# Binding a helix and loop on a DUF6036 domain-containing protein

This site on a DUF6036 domain-containing protein from an Actinomycetes bacterium mixes several kinds of chemistry in a small space. Leucine and alanine side chains share a helix with charged groups, and a neighboring loop exposes polar backbone. A binder has to cover the nonpolar surface while compensating any polar groups that it takes away from water. Every structure and binding outcome described here comes from computation, not experiment.

Target sequence: MSSPGFAAGQIEELLVDLATRAAVDGRTGAIRVVGGSAIALMNTDRRATHDIDAVLAPADQLLDIAHDMARLRGLRHDWLNDAVKGFVPPVGAEDWVEIHRVGDVSVSIGSPEMLLAMKLYANRGIRDTEDIEYLLGVCEITSLAQAQEIYERYHAQDVITDSASLRIQAWLDAR

Starting binder sequence: NEVARLLVELLDRMEEESESEEDYDLFVEYIKYLRNNYSKEEFLEFLKRIRGMTFEEVLKMAREERRKRSR

Predicted structure:
Amino acid sequence: MSSPGFAAGQIEELLVDLATRAAVDGRTGAIRVVGGSAIALMNTDRRATHDIDAVLAPADQLLDIAHDMARLRGLRHDWLNDAVKGFVPPVGAEDWVEIHRVGDVSVSIGSPEMLLAMKLYANRGIRDTEDIEYLLGVCEITSLAQAQEIYERYHAQDVITDSASLRIQAWLDAR
Amino acid sequence: NEVARLLVELLDRMEEESESEEDYDLFVEYIKYLRNNYSKEEFLEFLKRIRGMTFEEVLKMAREERRKRSR
């Protein structure tokens, strides 16, 4: 059994609802979306996603609200999850693009370059190919060296895999 | 660009079919070797041949090529 995934408009509506509920108590918060959901918010042609991966501050409070929202809206219990927090590289404020704010609760997505670096690091191949190609375009990649420079910004002293390098070069050659 | 499309197709297929990360990495190494050591036209011919083969047949070729290089 599966439900349809979330389109970009639904993702945004859910995140604003979450921020609104969090802001009612006068609290501060940050909802920082990465992964396929962040890409879906940028690329309206992207296939739907089944959950939203985010770094949440404060995590416990925001997850509690998300759980209440799931019950009220008939969503999966884990429609929002923060498991990705262990995989987000060291980033600064400039790497988050605020897309909405309710009171002192912000909703942001990772920058295109940050998202590209994260996709290249994950390197799970098949399902990421469309996302990587989209991000290569948005980041205006013109060479493998450029992609490697962006990658190293987030993953210091690491090298894009040979598999990813072959894919990037193939994308460049096809343009 | 026939080379680019076929290469991505094979990378996707072989990644899905591989039983281990090590086997997929061996395939990637073999492709990289072919790309670096043959003309574009010859490389395309290798890709077309590989498309018609099973993953195990390709791994056998990849292992043999690696062994030749190590002598």

The binder is a helical miniprotein of 71 residues, so every residue numbered above 100 belongs to the target. At the start, binder helix 1 meets target Ile126, Leu166, Arg167 and Ala170, while helix 2 lies along Asp162, Ser163 and Leu166. Each mutant is built on the current lead, the best design up to that point, and compared with it.

## Helix 1 and the rim of the site

The first mutant combines Glu15Gln, Lys32Val and Lys68Arg, and scoring against the target places it above the starting design in predicted binding. Glu15 forms a salt bridge with target Arg167. Gln15 hydrogen-bonds to that arginine and to the backbone of Asn123 and Gly125, and rests against Arg124 and Gly125. An amide can donate hydrogen bonds as well as accept them, which may suit this loop.

Val32 gives up the lysine's salt bridge to Asp162 but touches both Asp162 and Leu166. Binder Leu7 and Arg35 also reach Leu166, and Arg35 loses its salt bridge to Asp173. Position 68 has no lasting contact. The credit cannot be divided, and all three substitutions pass into the current lead.

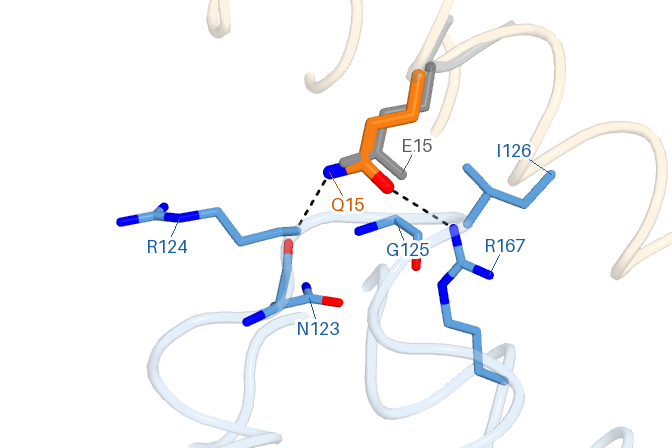
Glu15Gln beside target Asn123, Arg124, Gly125 and Arg167, with the old side chain gray, the new one orange and target residues blue. Each close-up shows one of several predicted models, with close polar atoms joined by dashes; the description keeps to bonds found in a majority of the models.

It seems that Asp12Tyr, placed in the current lead, is highly unfavorable to predicted binding. Asp12 lies against target Ile126, hydrogen-bonds to Thr129 and forms a salt bridge with Arg167. With tyrosine, the binder cannot be placed reliably on the target. A large neutral ring probably cannot reproduce the interactions of a short carboxylate.

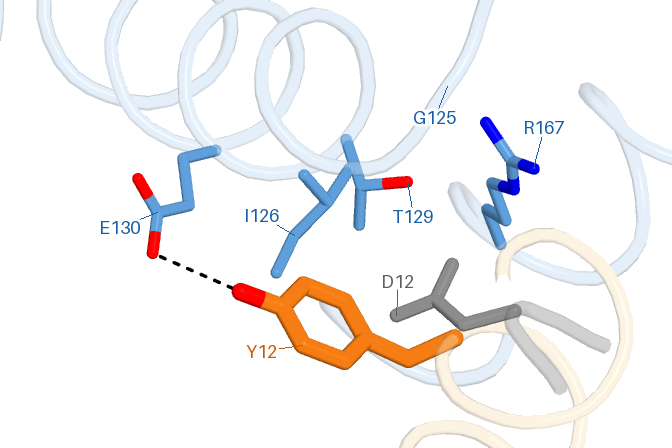
Asp12Tyr with target Ile126, Thr129, Glu130 and Arg167.

The Ala4Pro mutant brings a predicted gain in affinity. Ala4 touches only target Ala170, whereas Pro4 also covers Asp173 and Ala174, although Gln15 stops packing against Gly125. Proline is usually tolerated in the first turn of a helix, and its ring plausibly adds useful nonpolar contact here. Pro4 joins the current lead.

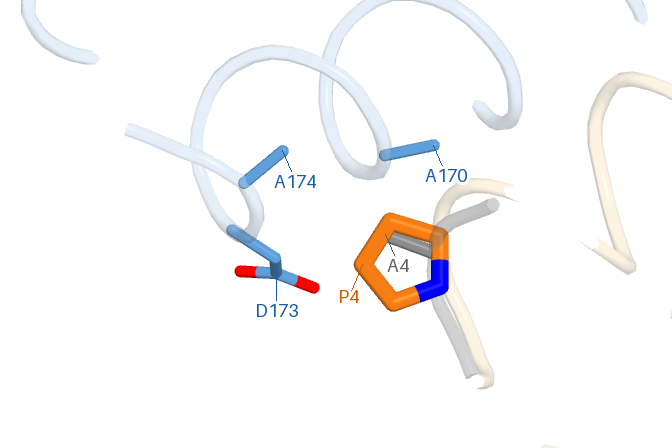
Ala4Pro with target Ala170, Asp173 and Ala174.

## The face toward Thr129 and Arg167

With Pro4Glu, Leu7Gln and Asp12Glu, the binder is expected to bind far less tightly. No dependable bound structure emerges. The mutant puts polar groups where Pro4 and Leu7 cover the target helix, and it lengthens the acid that links Thr129 and Arg167. Any of these could contribute.

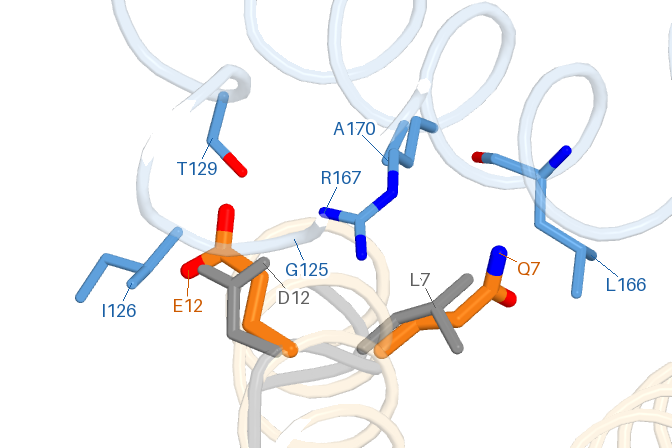
Asp12Glu and Leu7Gln, laid onto the earlier design's pose, near target Ile126, Thr129, Leu166 and Arg167.

The mutant carrying Asp12Glu, Tyr24Phe and Val32Ile is classed by the prediction as strongly affinity-reducing. Glu12 keeps the contacts with Ile126 and Thr129 but loses the Arg167 salt bridge. Phe24 lacks the hydrogen bond to Ser163 and now also touches Arg124 and Ile126, while Ile32 keeps valine's partners. The whole binder shifts: Val8 and Gln15 gain packing, but Leu11 leaves Leu166 and Arg167, and Pro4 leaves Asp173. The longer acid may disturb the fit despite its unchanged charge, though it is not tested alone.

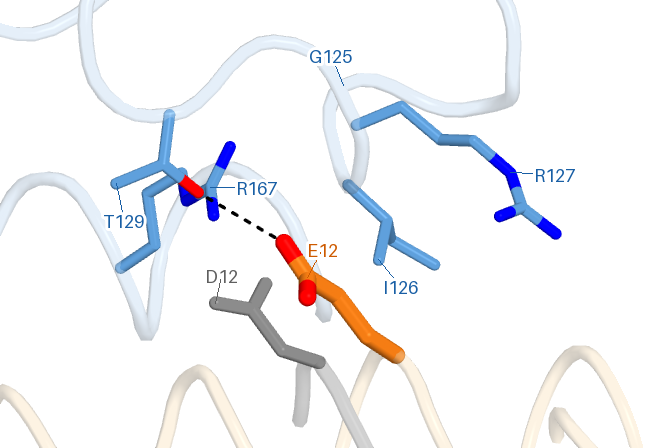
Asp12Glu with target Ile126, Arg127, Thr129 and Arg167.

Note that Asp12Met, Ile31Val and Arg35Asn together are expected to weaken the complex greatly. The model finds no convincing way to dock this mutant. Methionine cannot form the salt bridge made by Asp12, and the other substitutions shorten side chains that rest on Leu166, so both polar and nonpolar contacts may suffer.

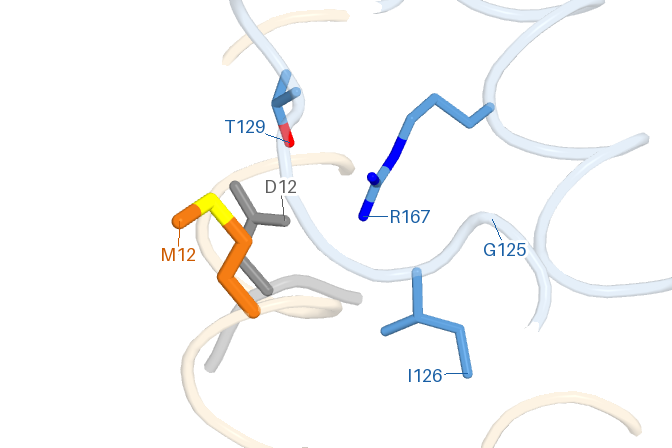
Asp12Met with target Gly125, Ile126, Thr129 and Arg167.

## The target loop and the Leu166 patch

Scoring of Val8Met, Gln15Ser and Arg35Val places the mutant below the current lead in predicted binding. Val8 only grazes the target, while Met8 reaches Ala170 and Trp171. Ser15 trades glutamine's hydrogen bonds to Asn123, Gly125 and Arg167 for a backbone hydrogen bond with Arg127, and Val35 falls away from Leu166. Binder Tyr24 gains Ile126 and Asp25 pairs with Arg124, but Leu7, Asp12 and Val32 each lose packing. The new contacts apparently do not repay the losses.

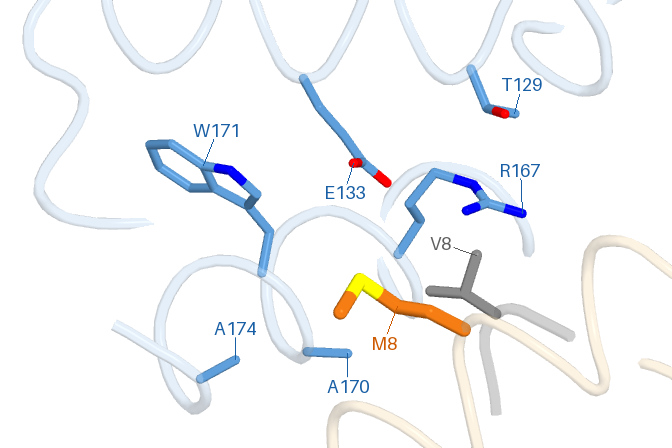
Val8Met with target Thr129, Glu133, Arg167, Ala170 and Trp171.

Gln15Glu, Val32Lys and Arg49Lys, placed in the current lead, seem unfavorable to modelled binding. Glu15 and Lys32 restore the starting salt bridges to Arg167 and Asp162, and Tyr24 gains a hydrogen bond to Arg167. However, position 15 loses the Asn123 backbone, and both position 32 and Leu7 lose Leu166. Position 49 stays off the interface. This suggests that these salt bridges are worth less than the hydrogen bonding and packing they displace.

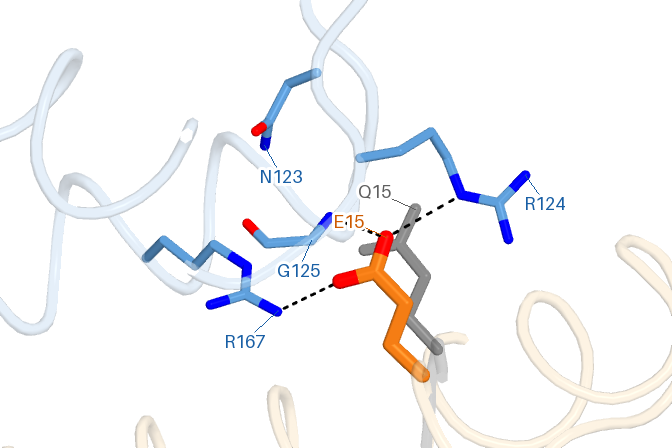
Gln15Glu with target Asn123, Arg124, Gly125 and Arg167.

The Ile31Met mutant gives roughly the same predicted affinity as the current lead. Ile31 sits against Leu166, while Met31 only brushes it. Close packing from this position thus appears dispensable, at least with another hydrophobic side chain in place. The lead keeps Ile31.

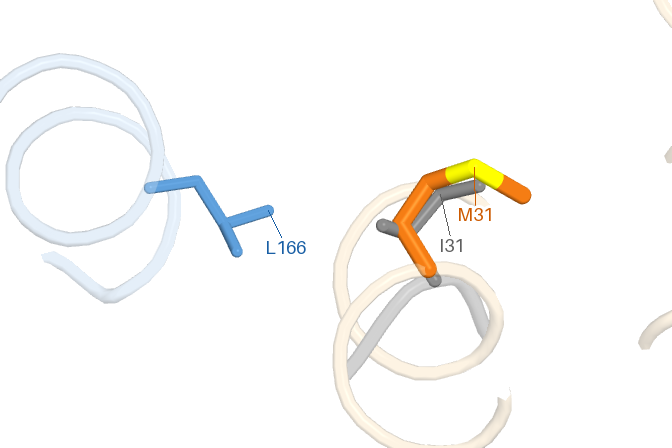
Ile31Met with target Leu166.

With Val8Leu, Asp12Tyr and Arg35Leu, the binder is expected to bind much less tightly. Its position on the target becomes uncertain, so new contacts cannot be read. Asp12Tyr does similar damage alone and could account for the result, which leaves the effect of the two leucines unknown.

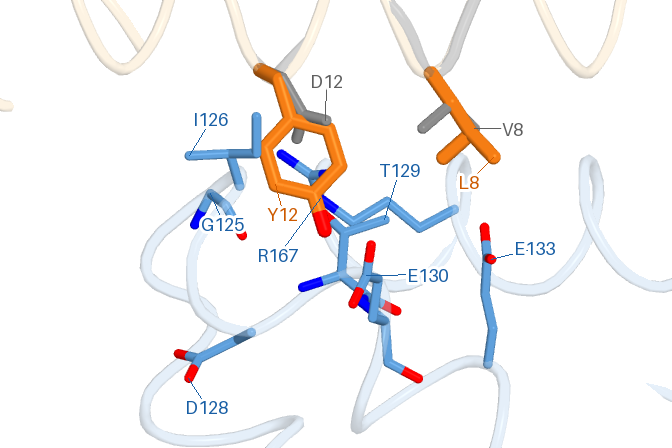
Asp12Tyr and Val8Leu, laid onto the earlier design's pose, near target Ile126, Thr129, Glu133 and Arg167.

The Val32Leu mutant is classed as about neutral for computed affinity. Leucine touches Asp162 and Leu166 just as valine does. Elsewhere, Asp12 gains packing against Thr129 and Leu7 slips off Leu166. The extra carbon brings no clear benefit, and Val32 stays.

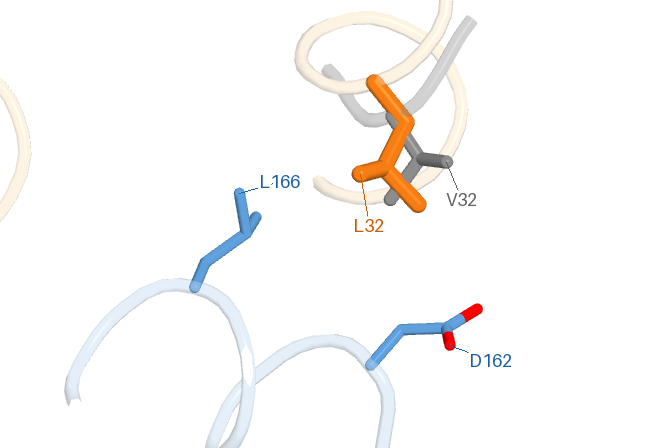
Val32Leu with target Asp162 and Leu166.

Leu7Ile, Gln15Glu and Ile50Phe together are expected to weaken the complex. Ile7 hardly reaches Leu166, which Leu7 covers. Glu15 forms a salt bridge with Arg167 but has neither of glutamine's bonds to the loop backbone. Val32 also loses Asp162, and position 50 makes no stable contact before or after. Again, a carboxylate's inability to donate hydrogen bonds may be part of the cost.

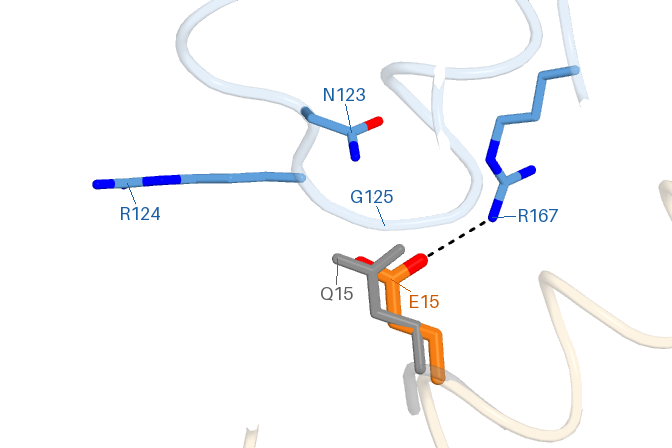
Gln15Glu beside target Arg167 and loop residues Asn123, Arg124 and Gly125.

## Along the target helix from Ser163 to Ala174

Scoring of Leu11Tyr, Gln15Glu and Val32Arg puts predicted binding far below that of the current lead. No trustworthy complex is obtained. Leu11 normally nestles against Leu166 and Arg167, where tyrosine may be too bulky. The other substitutions also bring charge back to positions 15 and 32, so the cause cannot be singled out.

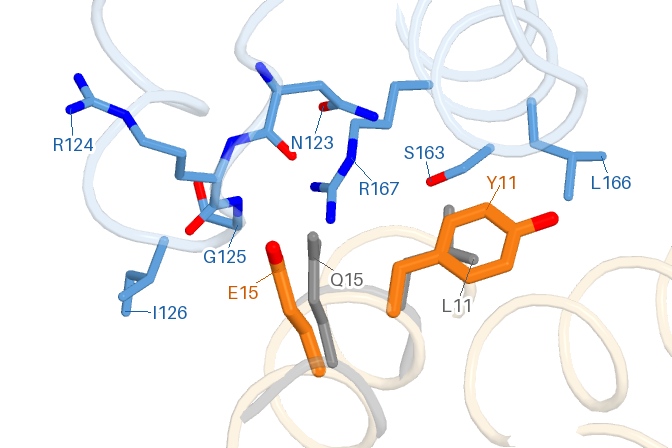
Gln15Glu and Leu11Tyr, laid onto the earlier design's pose, near target Asn123, Gly125, Ser163, Leu166 and Arg167.

It seems that Pro4Arg, Leu11Glu and Ile31Asn are jointly very unfavorable to predicted binding. Three nonpolar residues that cover the target helix between Leu166 and Ala174 become charged or polar, and the binder no longer settles into a reliable orientation. Loss of hydrophobic contact is a likely reason.

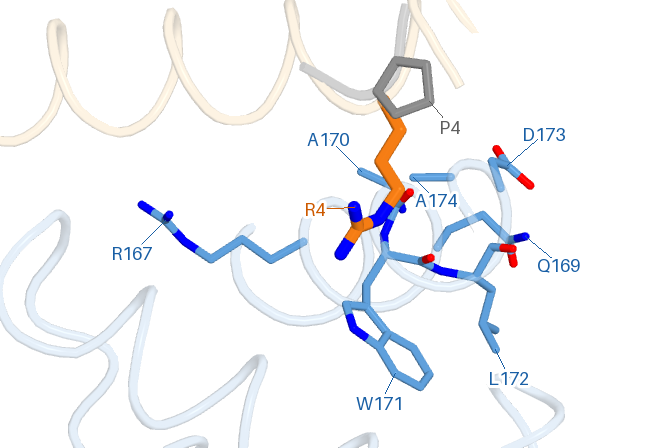
Pro4Arg, laid onto the earlier design's pose, near target Ala170, Trp171, Asp173 and Ala174.

The mutant with Leu11Met, Tyr24Trp and Arg35Glu shows a predicted loss of affinity. Met11 keeps leucine's partners and adds Ser163. Trp24 still touches Ser163 but without a hydrogen bond, and Glu35 only skims Leu166. These modest changes do not clearly explain the loss, though an acid at position 35 might be repelled by target Asp173.

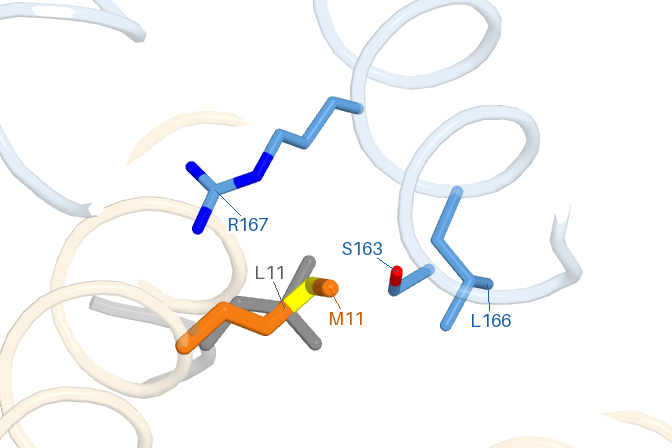
Leu11Met with target Ser163, Leu166 and Arg167.

The mutant combining Tyr24Phe, Arg35Lys and Tyr38Lys is classed by the prediction as affinity-enhancing. Phe24 stays against Ser163 without tyrosine's hydrogen bond, Lys35 has little of arginine's contact with Leu166, and position 38, in a binder loop, has no lasting contact either way. The contacts do not explain the gain, but they suggest that the hydrogen bond to Ser163 is expendable. All three substitutions enter the current lead.

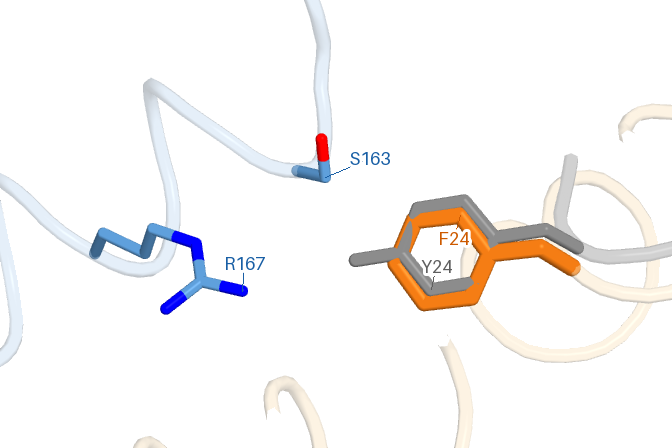
Tyr24Phe with target Ser163 and Arg167.

Note that Leu11Gln is expected to weaken the complex. Gln11 touches Ser163 and hydrogen-bonds to its backbone, leaving leucine's place against Leu166 and Arg167. Asp12 gains contact with Gly125, but Gln15 loses its hydrogen bond to Arg167. Because the substitution is made alone, it is good evidence that nonpolar packing suits this position better than a new polar bond. Leu11 stays.

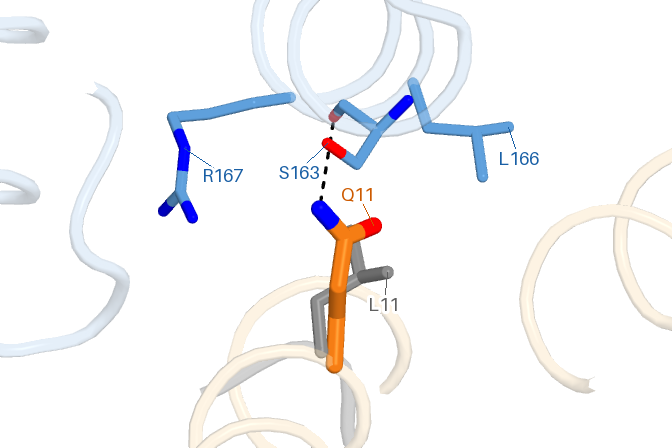
Leu11Gln with target Ser163, Leu166 and Arg167.

## The whole interface

The best design carries Ala4Pro, Glu15Gln, Tyr24Phe, Lys32Val, Arg35Lys, Tyr38Lys and Lys68Arg. It is predicted to bind far better than the starting design, and its interface is modelled with confidence.

Final binder sequence: NEVPRLLVELLDRMQEESESEEDFDLFVEYIVYLKNNKSKEEFLEFLKRIRGMTFEEVLKMAREERRRRSR

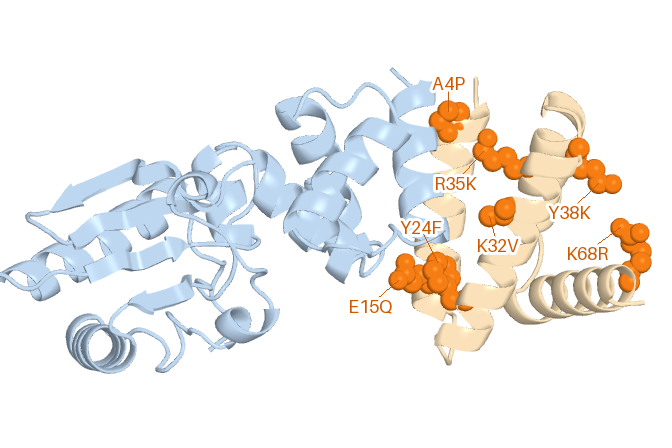
The final complex, with the target pale blue, the binder pale orange and side chains that differ from the start shown as orange spheres.

On the polar side of the site, the predictions favor aspartate at binder position 12, where it meets target Ile126, Thr129 and Arg167. Every mutant that replaces it fares far worse, including those with glutamate, although only tyrosine is tested alone. At position 15 they favor glutamine, whose neutral amide links the loop backbone to Arg167, over glutamate or serine, on the evidence of combined substitutions.

Along the target helix, the predictions favor a nonpolar cover: proline at position 4 against Ala170, Asp173 and Ala174, leucine at 11 against Leu166 and Arg167, and Leu7, Ile31 and Val32 around Leu166. Phe24 and Val28 extend this cover to Ser163 and Asp162. Helix 2 allows some latitude, with methionine at 31 or leucine at 32 doing about equally well. The predictions argue against changing the length or charge of Asp12, putting polar groups at position 11, and giving up packing or backbone hydrogen bonds to gain a salt bridge at the rim.